Client: What is the target, and where does the binder sit on it?

Consultant: It is the RapGH repressor from Lachnospiraceae, possibly just one domain of it. The site is a mostly helical surface with adjoining loops, where aromatic and other nonpolar side chains lie among charged ones.

Client: The target sequence is MSDLGNYIKEKRIQAGLSYKELSIMTGISDTSLQRMETGKTGMPRWENLCSIAKALGFHPFEIMQTAGYITEEDINPIHRLKYLDQLNDDDMIQLQEYINFLLFKKTENEPKKGKV

The starting design, a 71-residue minibinder, is ETPAERMLRETEKRENEIGDRLLKHIEDFMEMERRGEPSPAETQRYRSEKSAIKAELVRANELYEEALAAN

In silico complex, binder last:
């Protein structure tokens, strides 16, 4: 929480904005903005993060990543697969072949014997 | 309200709902950590669920951006 607040404060100051000026741009009260920057409030609403990010010229996912709430690893689809740690090397080879098959099916609109 | 304006409002609302769900999920895990160390299984489930909600949020944002461009 304090990492998020420090990030917002840093970006606000870099933009040369007071709390009141950011309040006008986002529609969030300056008291609420101060509380978010000091960590005195709970988790902010998504809509408010989006407003702050838009006013400061970046995407709310950037705020979340900088605060450590979302990492590059979190958006990797591999984490939606379970039980990978139970597969041996032969299983992983078969899994890779199935992935290749799915990718080939996506391009199967035309007759072909693609090179190997 | 035109159909295009309705679509913009509905996609924005949907994105905000999913985004708030992601933030709640993060907050709940932080509370679990404060009360005691979660098990490796609980941690992995949290990460899997977080990744899934994040993917849903990206798709909702894409729909919102498309609706925004149409207005």
């Amino acid at each position: 929480m304090s990492d998020l607040g420090n990030y917002i404060k840093e970006k606000r100051i870099q933009a040369g904005l007071s709390y009141k000026e950011l309040s006008i741009m986002t529609g969030i009260s300056d008291t609420s903005l101060q509380r978010m920057e000091t960590g005195k409030t709970g988790m902010p609403r998504w809509e408010n993060l989006c407003s702050i990010a838009k006013a400061l010229g970046f995407h709310p996912f950037e705020i979340m990543q900088t605060a450590g709430y979302i990492t590059e690893e979190d958006i990797n689809p591999i984490h939606r697969l379970k039980y990978l740690d139970q597969l041996n090397d032969d299983d992983m080879i078969q899994l890779q072949e199935y992935i290749n098959f799915l990718l080939f099916k996506k391009t199967e609109n035309e007759p072909k014997k693609g090179k190997v | 309200e035109t159909p295009a304006e309705r679509m913009l409002r509905e996609t924005e609302k949907r994105e905000n709902e999913i985004g708030d769900r992601l933030l709640k999920h993060i907050e709940d895990f932080m509370e679990m950590e404060r009360r005691g160390e979660p098990s490796p299984a609980e941690t992995q489930r949290y990460r899997s669920e977080k990744s899934a909600i994040k993917a849903e949020l990206v798709r909702a944002n894409e729909l919102y951006e498309e609706a925004l461009a149409a207005n």

How are mutations to it judged?

Consultant: Each candidate is compared with the working design, the best one so far. All structures and effects come from computational prediction, and none is measured.

Client: What does P3->E do, at the start of the binder's first helix?

Consultant: It is predicted to be neutral. Neither proline nor glutamate makes steady contact with the target. A like-charge approach between binder R59 and target R80 disappears, without evident benefit, and the starting design stays.

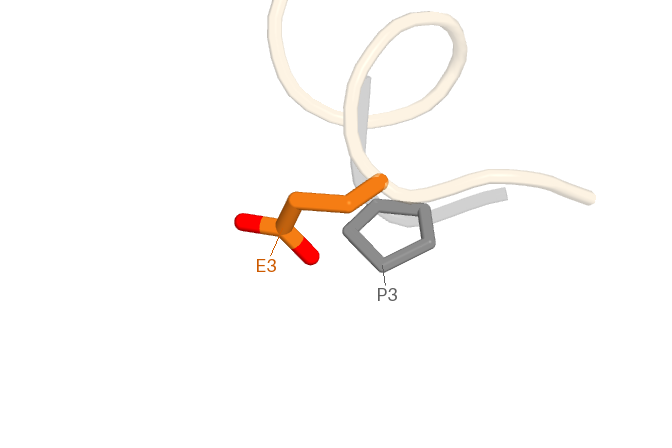
P3->E, with no target residue near enough to draw; close-ups show old side chains in gray, new ones in orange and target residues in blue. The close-ups each come from a single predicted structure, whose polar contacts are dashed; the text counts only contacts that most of the models share.

Client: And S48->E, in the second helix?

Consultant: That is predicted to weaken binding. The serine hydrogen-bonds to the backbone of target H79, whereas the longer glutamate finds no steady partner. Losing that bond may be the cost, even though the R59 repulsion goes here too. The mutation is not kept.

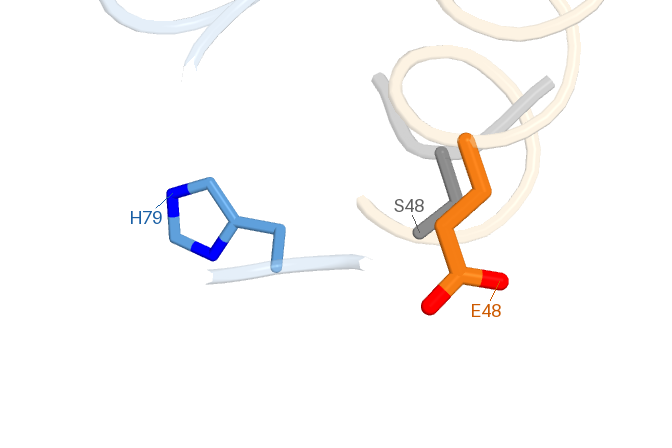
S48->E beside target H79.

Client: What about Y64->L, farther along that helix?

Consultant: It is predicted to destabilize the complex severely, and the binder can no longer be placed with confidence. The tyrosine has no steady target contact, so the interface doesn't explain this. Perhaps its ring supports the binder's own fold.

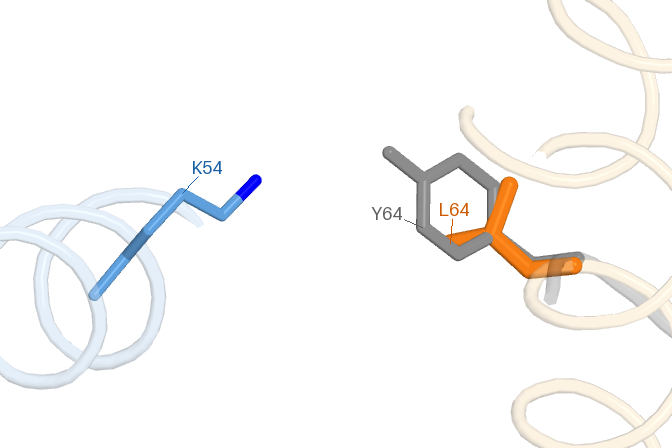
Y64->L overlaid on the earlier design's pose, with the target's K54.

Client: How does L23->M/S48->E/N71->Q fare?

Consultant: The combination is predicted to strengthen binding and becomes the working design. In the first helix, L23 lies against target M43, R45, W46, L49 and M64. The flexible methionine keeps M43, W46 and M64, gives up the others and reaches P44. E48 again loses the H79 bond, and the terminal residue 71 makes no steady contact either way.

The binder also shifts. Its K54 gains a salt bridge to target D74 and its E12 leaves the like-charged target E47, although its K50 loses a hydrogen bond to the target Y69 backbone. This candidate alone can't assign credit among the mutations.

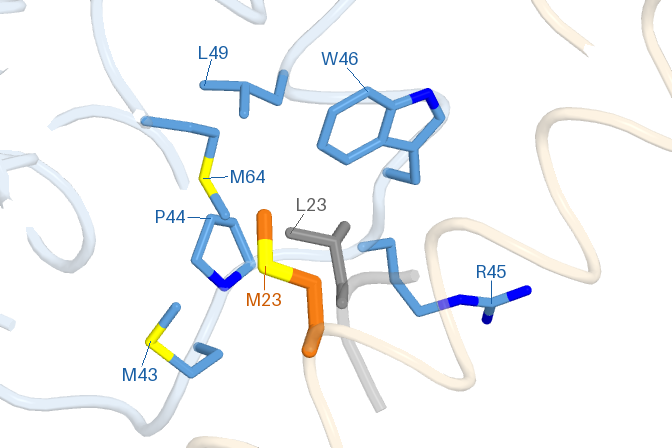
L23->M among target M43, P44, R45, W46, L49 and M64.

Client: Next is R47->K, in the second helix.

Consultant: It is predicted to be deleterious, so R47 stays. The charge is preserved and neither residue steadily touches the target. Elsewhere, binder E15, I26 and V58 lose packing while E27 and M30 gain some, but the contacts offer no direct cause.

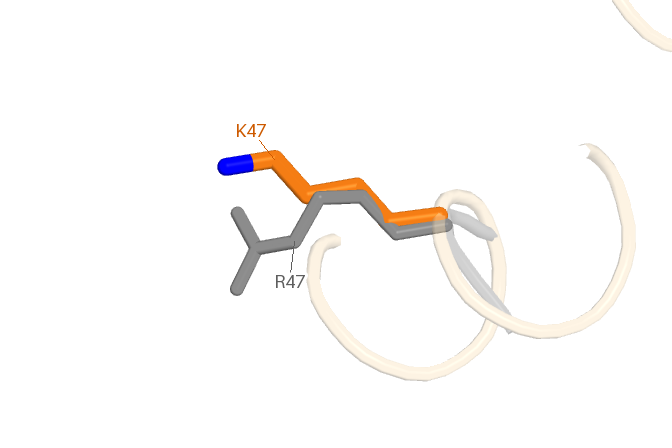
R47->K with the old binder overlaid on the new pose and no target residue close enough to draw.

Client: What happens with D20->P/I26->S/N61->V?

Consultant: Binding is predicted to weaken drastically, with no reliable placement of the binder. D20 had formed a salt bridge with target R45 and a hydrogen bond to the W46 backbone. I26 had rested against target M43 and Y69, and N61 against target F61. Proline removes the charge and tends to break helices, while serine removes nonpolar bulk. Either could hurt, but their effects can't be separated from the valine's.

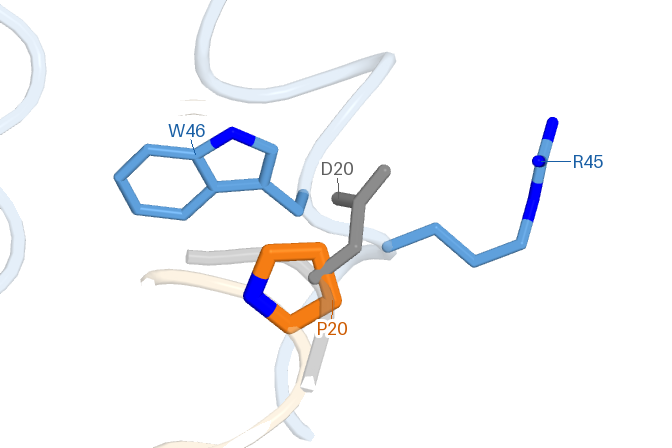
D20->P beside target R45 and W46.

Client: And E65->F, late in the second helix?

Consultant: It is predicted to be strongly deleterious. The glutamate only grazes target H59, and the phenylalanine finds no lasting contact. The binder shifts, and its E15 loses packing against target W46. A nonpolar ring may be ill suited to this edge, though so faint an original contact hardly explains so large an effect.

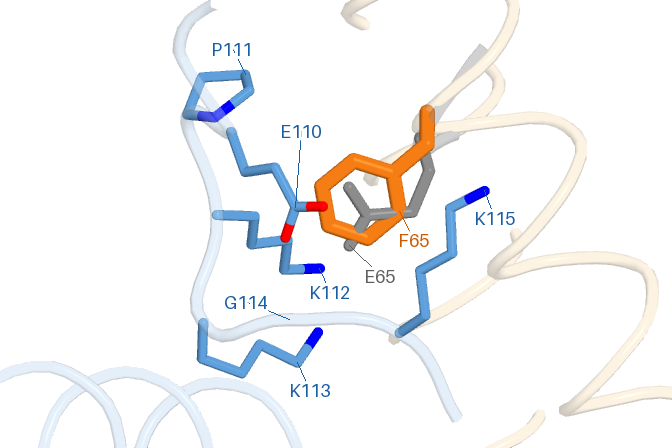
E65->F with the old binder overlaid on the new pose, showing target residues E110 through K115.

Client: What about E15->D/D20->Y/K54->N?

Consultant: Together they are predicted to destabilize the complex greatly, leaving its arrangement uncertain. Binder E15 had hydrogen-bonded to target W46 and lain against it, and aspartate has less reach. Tyrosine at 20 and asparagine at 54 remove the charges that paired with target R45 and D74. Losing those salt bridges is a plausible cause, but no mutation is isolated.

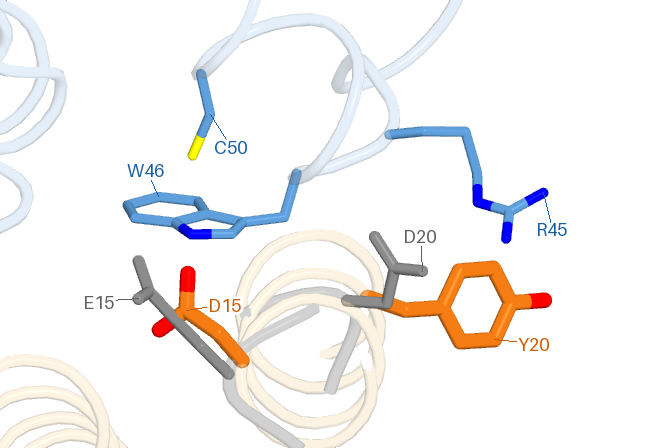
E15->D and D20->Y overlaid on the earlier design's pose, with target R45, W46 and C50.

Client: What does the reversal M23->L do?

Consultant: In this background it is predicted to weaken binding sharply, so methionine stays. Leucine still meets target M43, W46 and M64, but touches R45 in place of P44. This suggests that methionine contributed to the earlier combined gain, although the small change in contacts doesn't account for the size of the loss.

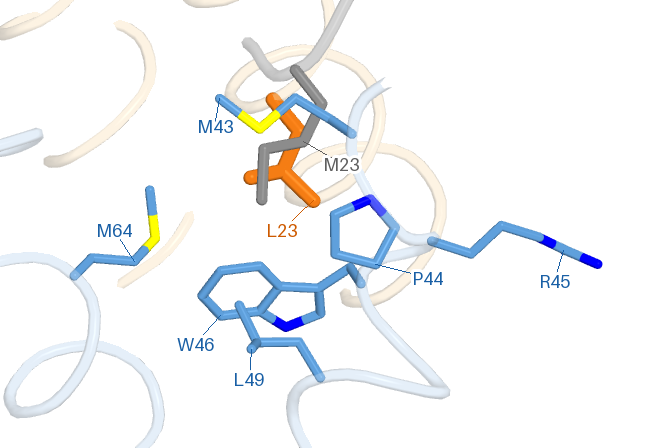
M23->L among target M43, P44, R45, W46, L49 and M64.

Client: And G19->W, in the first helix?

Consultant: It is predicted to be highly deleterious, and no dependable binding arrangement emerges. The glycine just brushes target W46. Having no side chain probably lets the helix lie close to that ring, where a tryptophan would be badly crowded.

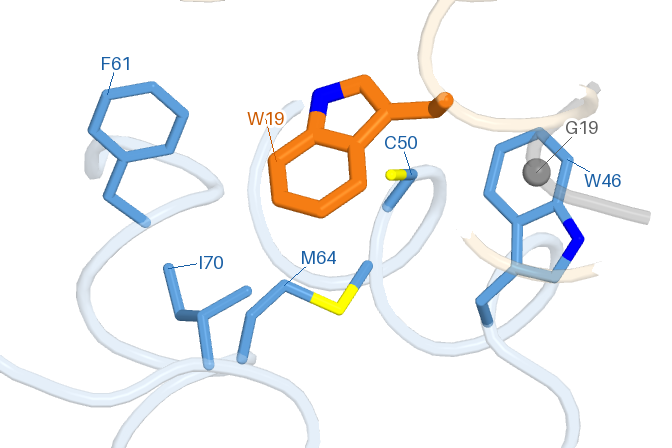
G19->W with target W46, C50, F61, M64 and I70.

Client: What about T11->R, earlier in that helix?

Consultant: It is predicted to stabilize the complex and is carried into the working design. Neither residue has a steady target contact, so the effect seems indirect. Binder E27 now lies against target M43 and hydrogen-bonds to its backbone, and binder M30 meets target Y69, while V58 loses target I75. Arginine favors helices more than threonine does, which might steady this one.

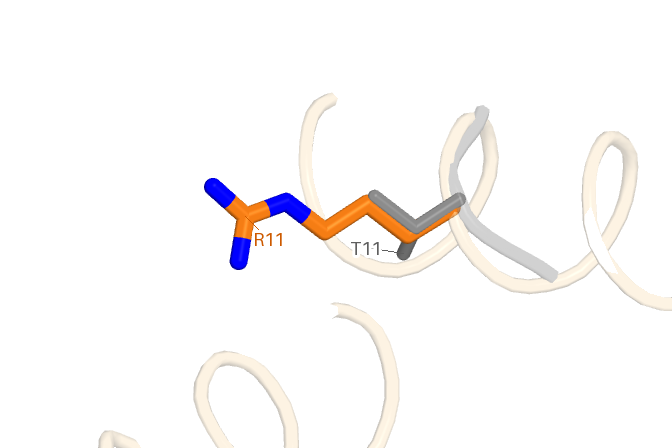
T11->R, with no target residue within drawing distance.

Client: How does E15->F fare?

Consultant: It is predicted to be neutral, and is not adopted. The glutamate's hydrogen bond to target W46 gives way to a ring nestled against W46, P60 and F61. Binder N16 moves from target E47 to W46, and M30 loses target Y69. The added nonpolar contact may simply offset what is lost.

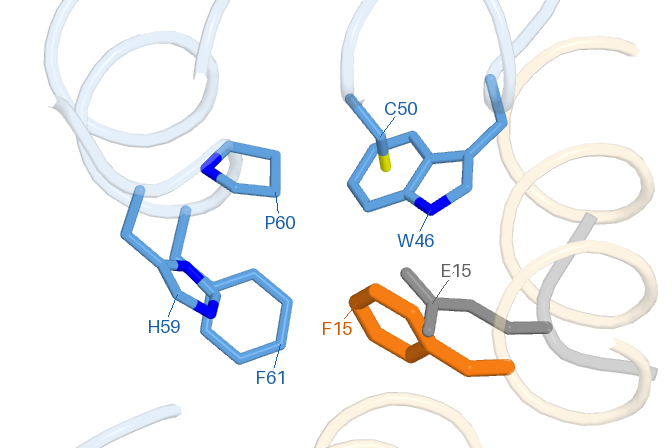
E15->F with target W46, C50, H59, P60 and F61.

Client: And L57->Y, in the second helix?

Consultant: The complex is predicted to be much less stable. Like leucine, tyrosine touches target W46 and F61, and it adds a hydrogen bond to W46. But the binder shifts, E15 loses its hold on W46, and E27 loses its bond to the target M43 backbone. The larger side chain seems to win its new bond by disturbing others, so leucine stays.

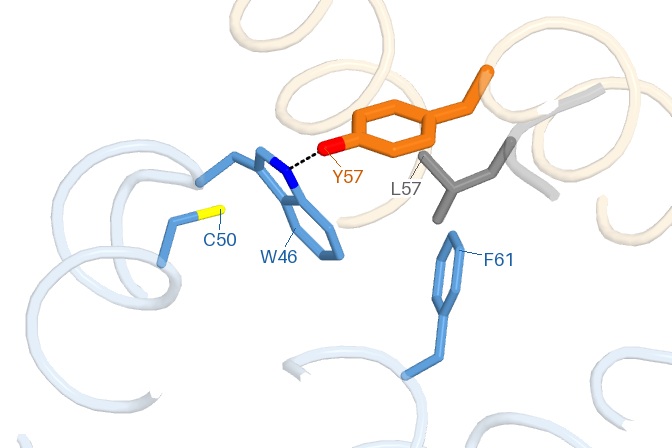
L57->Y with target W46, C50 and F61.

Client: What does E15->Y do?

Consultant: It is predicted to be beneficial, and joins the working design. Tyrosine gives up the glutamate's hydrogen bond but lies against target W46 and C50, with the other contacts preserved. Since phenylalanine was neutral, a ring alone isn't enough. The hydroxyl may favor a different placement, toward C50, though it shows no hydrogen bond to the target.

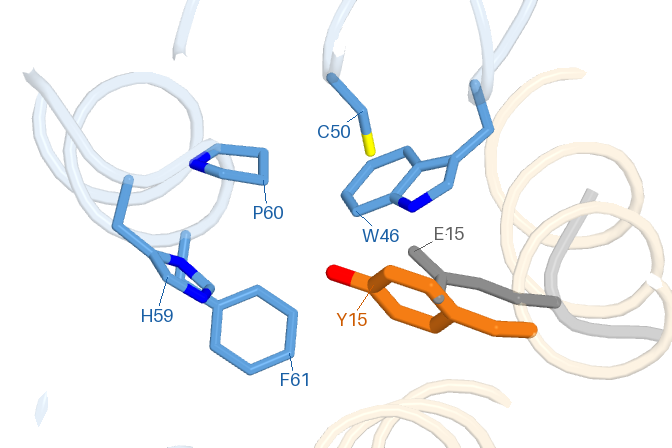
E15->Y with target W46, C50, H59, P60 and F61.

Client: What does M23->L do with R11 and Y15 present?

Consultant: This time it is predicted to leave binding about the same, and methionine is retained. Leucine keeps target M43, W46 and M64 but loses P44. Binder L22 gains packing against M64, while E27 loses its bond to the M43 backbone. Methionine's advantage appears to depend on the surrounding sequence.

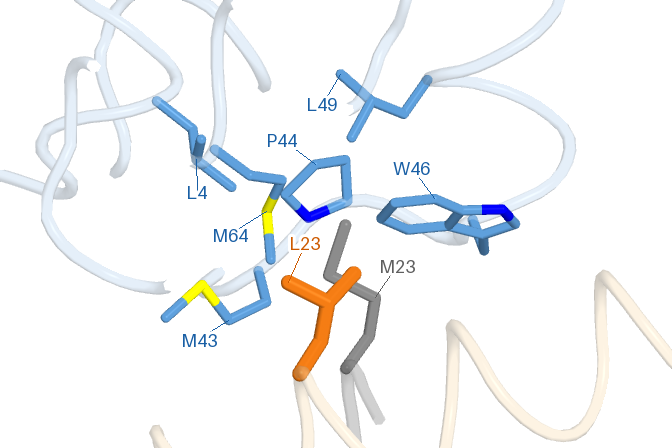
M23->L among target L4, M43, P44, W46, L49 and M64.

Client: What about K54->R in the binder's second helix?

Consultant: It is predicted to weaken binding greatly. Lysine lies against target I70 and forms a salt bridge with D74, whereas arginine loses both and touches I75. The binder shifts and its K50 takes over I70 and D74, but leaves Y69. Binder I26 and E27 also lose packing and a hydrogen bond, respectively, at target M43. Arginine's broader tip probably fits poorly despite the matching charge, so lysine stays.

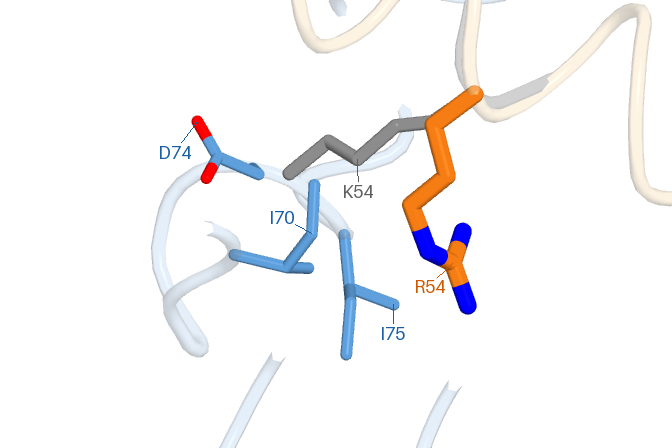
K54->R with the old binder overlaid on the new pose, showing target I70, D74 and I75.

Client: And L22->F, in the first helix?

Consultant: It is predicted to be neutral, so the working design is unchanged. Leucine only skims target M64 and I70, while phenylalanine sits against both and reaches Y69. Binder K54 loses its own contact with I70, however, so the ring may be trading one contact for another.

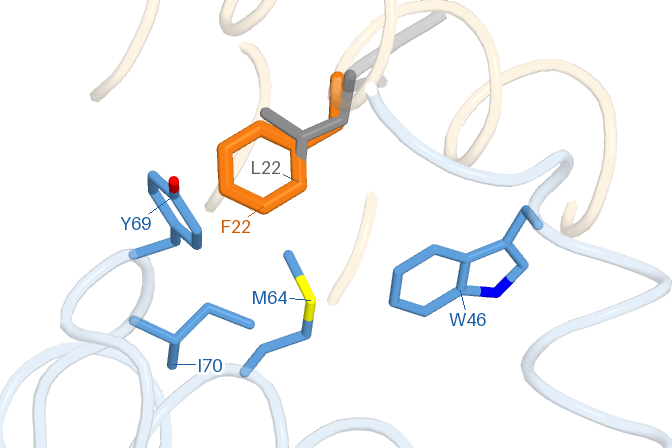
L22->F with target W46, M64, Y69 and I70.

Client: How does I26->G fare?

Consultant: It is predicted to be severely deleterious. Isoleucine's contacts with target M43 and Y69 vanish, and binder K50 also loses its packing against Y69. Glycine probably leaves a gap in this nonpolar patch and may loosen the helix as well.

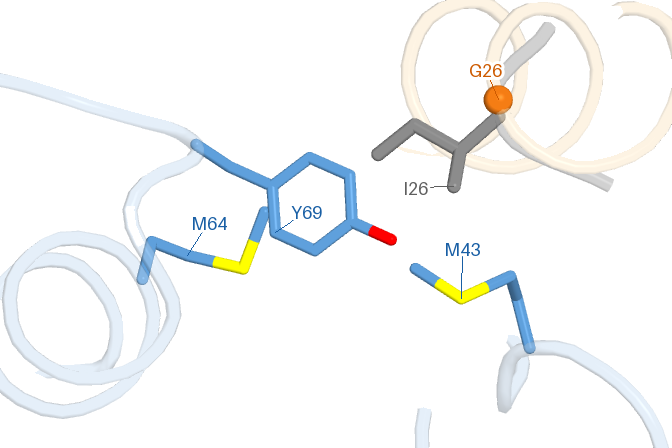
I26->G with target M43, M64 and Y69.

Client: Which design comes out best overall?

Consultant: The one carrying T11->R/E15->Y/L23->M/S48->E/N71->Q. It is predicted to bind far more strongly than the start, with a confidently modelled interface. Its sequence is ETPAERMLREREKRYNEIGDRLMKHIEDFMEMERRGEPSPAETQRYREEKSAIKAELVRANELYEEALAAQ

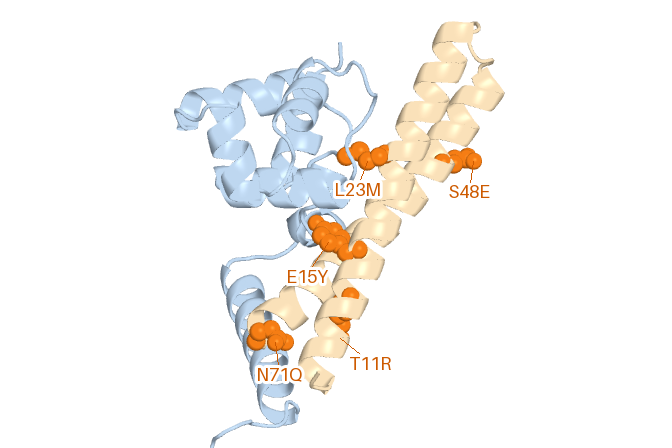
The final complex, with the target in pale blue, the binder in pale orange and side chains that differ from the start as orange spheres.

Client: So what does this target want from a binder?

Consultant: The predictions favor close nonpolar packing around target W46, M43, F61, M64 and Y69. On the binder, that means tyrosine at 15, room left by glycine at 19, isoleucine at 26 and leucine at 57. Methionine is the safer choice at 23, with leucine matching it in only one of the backgrounds compared.

Around that core they favor complementary charges: binder K54 with target D74, and binder D20 with target R45, though D20 was never changed alone. In the final model, binder E27 and K50 hydrogen-bond to the backbone of target M43 and Y69, N61 and E65 hydrogen-bond to target H59, and E62 pairs with target R80. Binder R11, R47 and Y64 are also favored despite making no steady target contact. E48 and Q71 have no demonstrated benefit of their own.

The predictions argue against tryptophan at 19, tyrosine at 57, phenylalanine at 65, glycine at 26 and arginine at 54. Extra contacts, as with phenylalanine at 15 or 22, bring no predicted gain where neighboring ones are lost.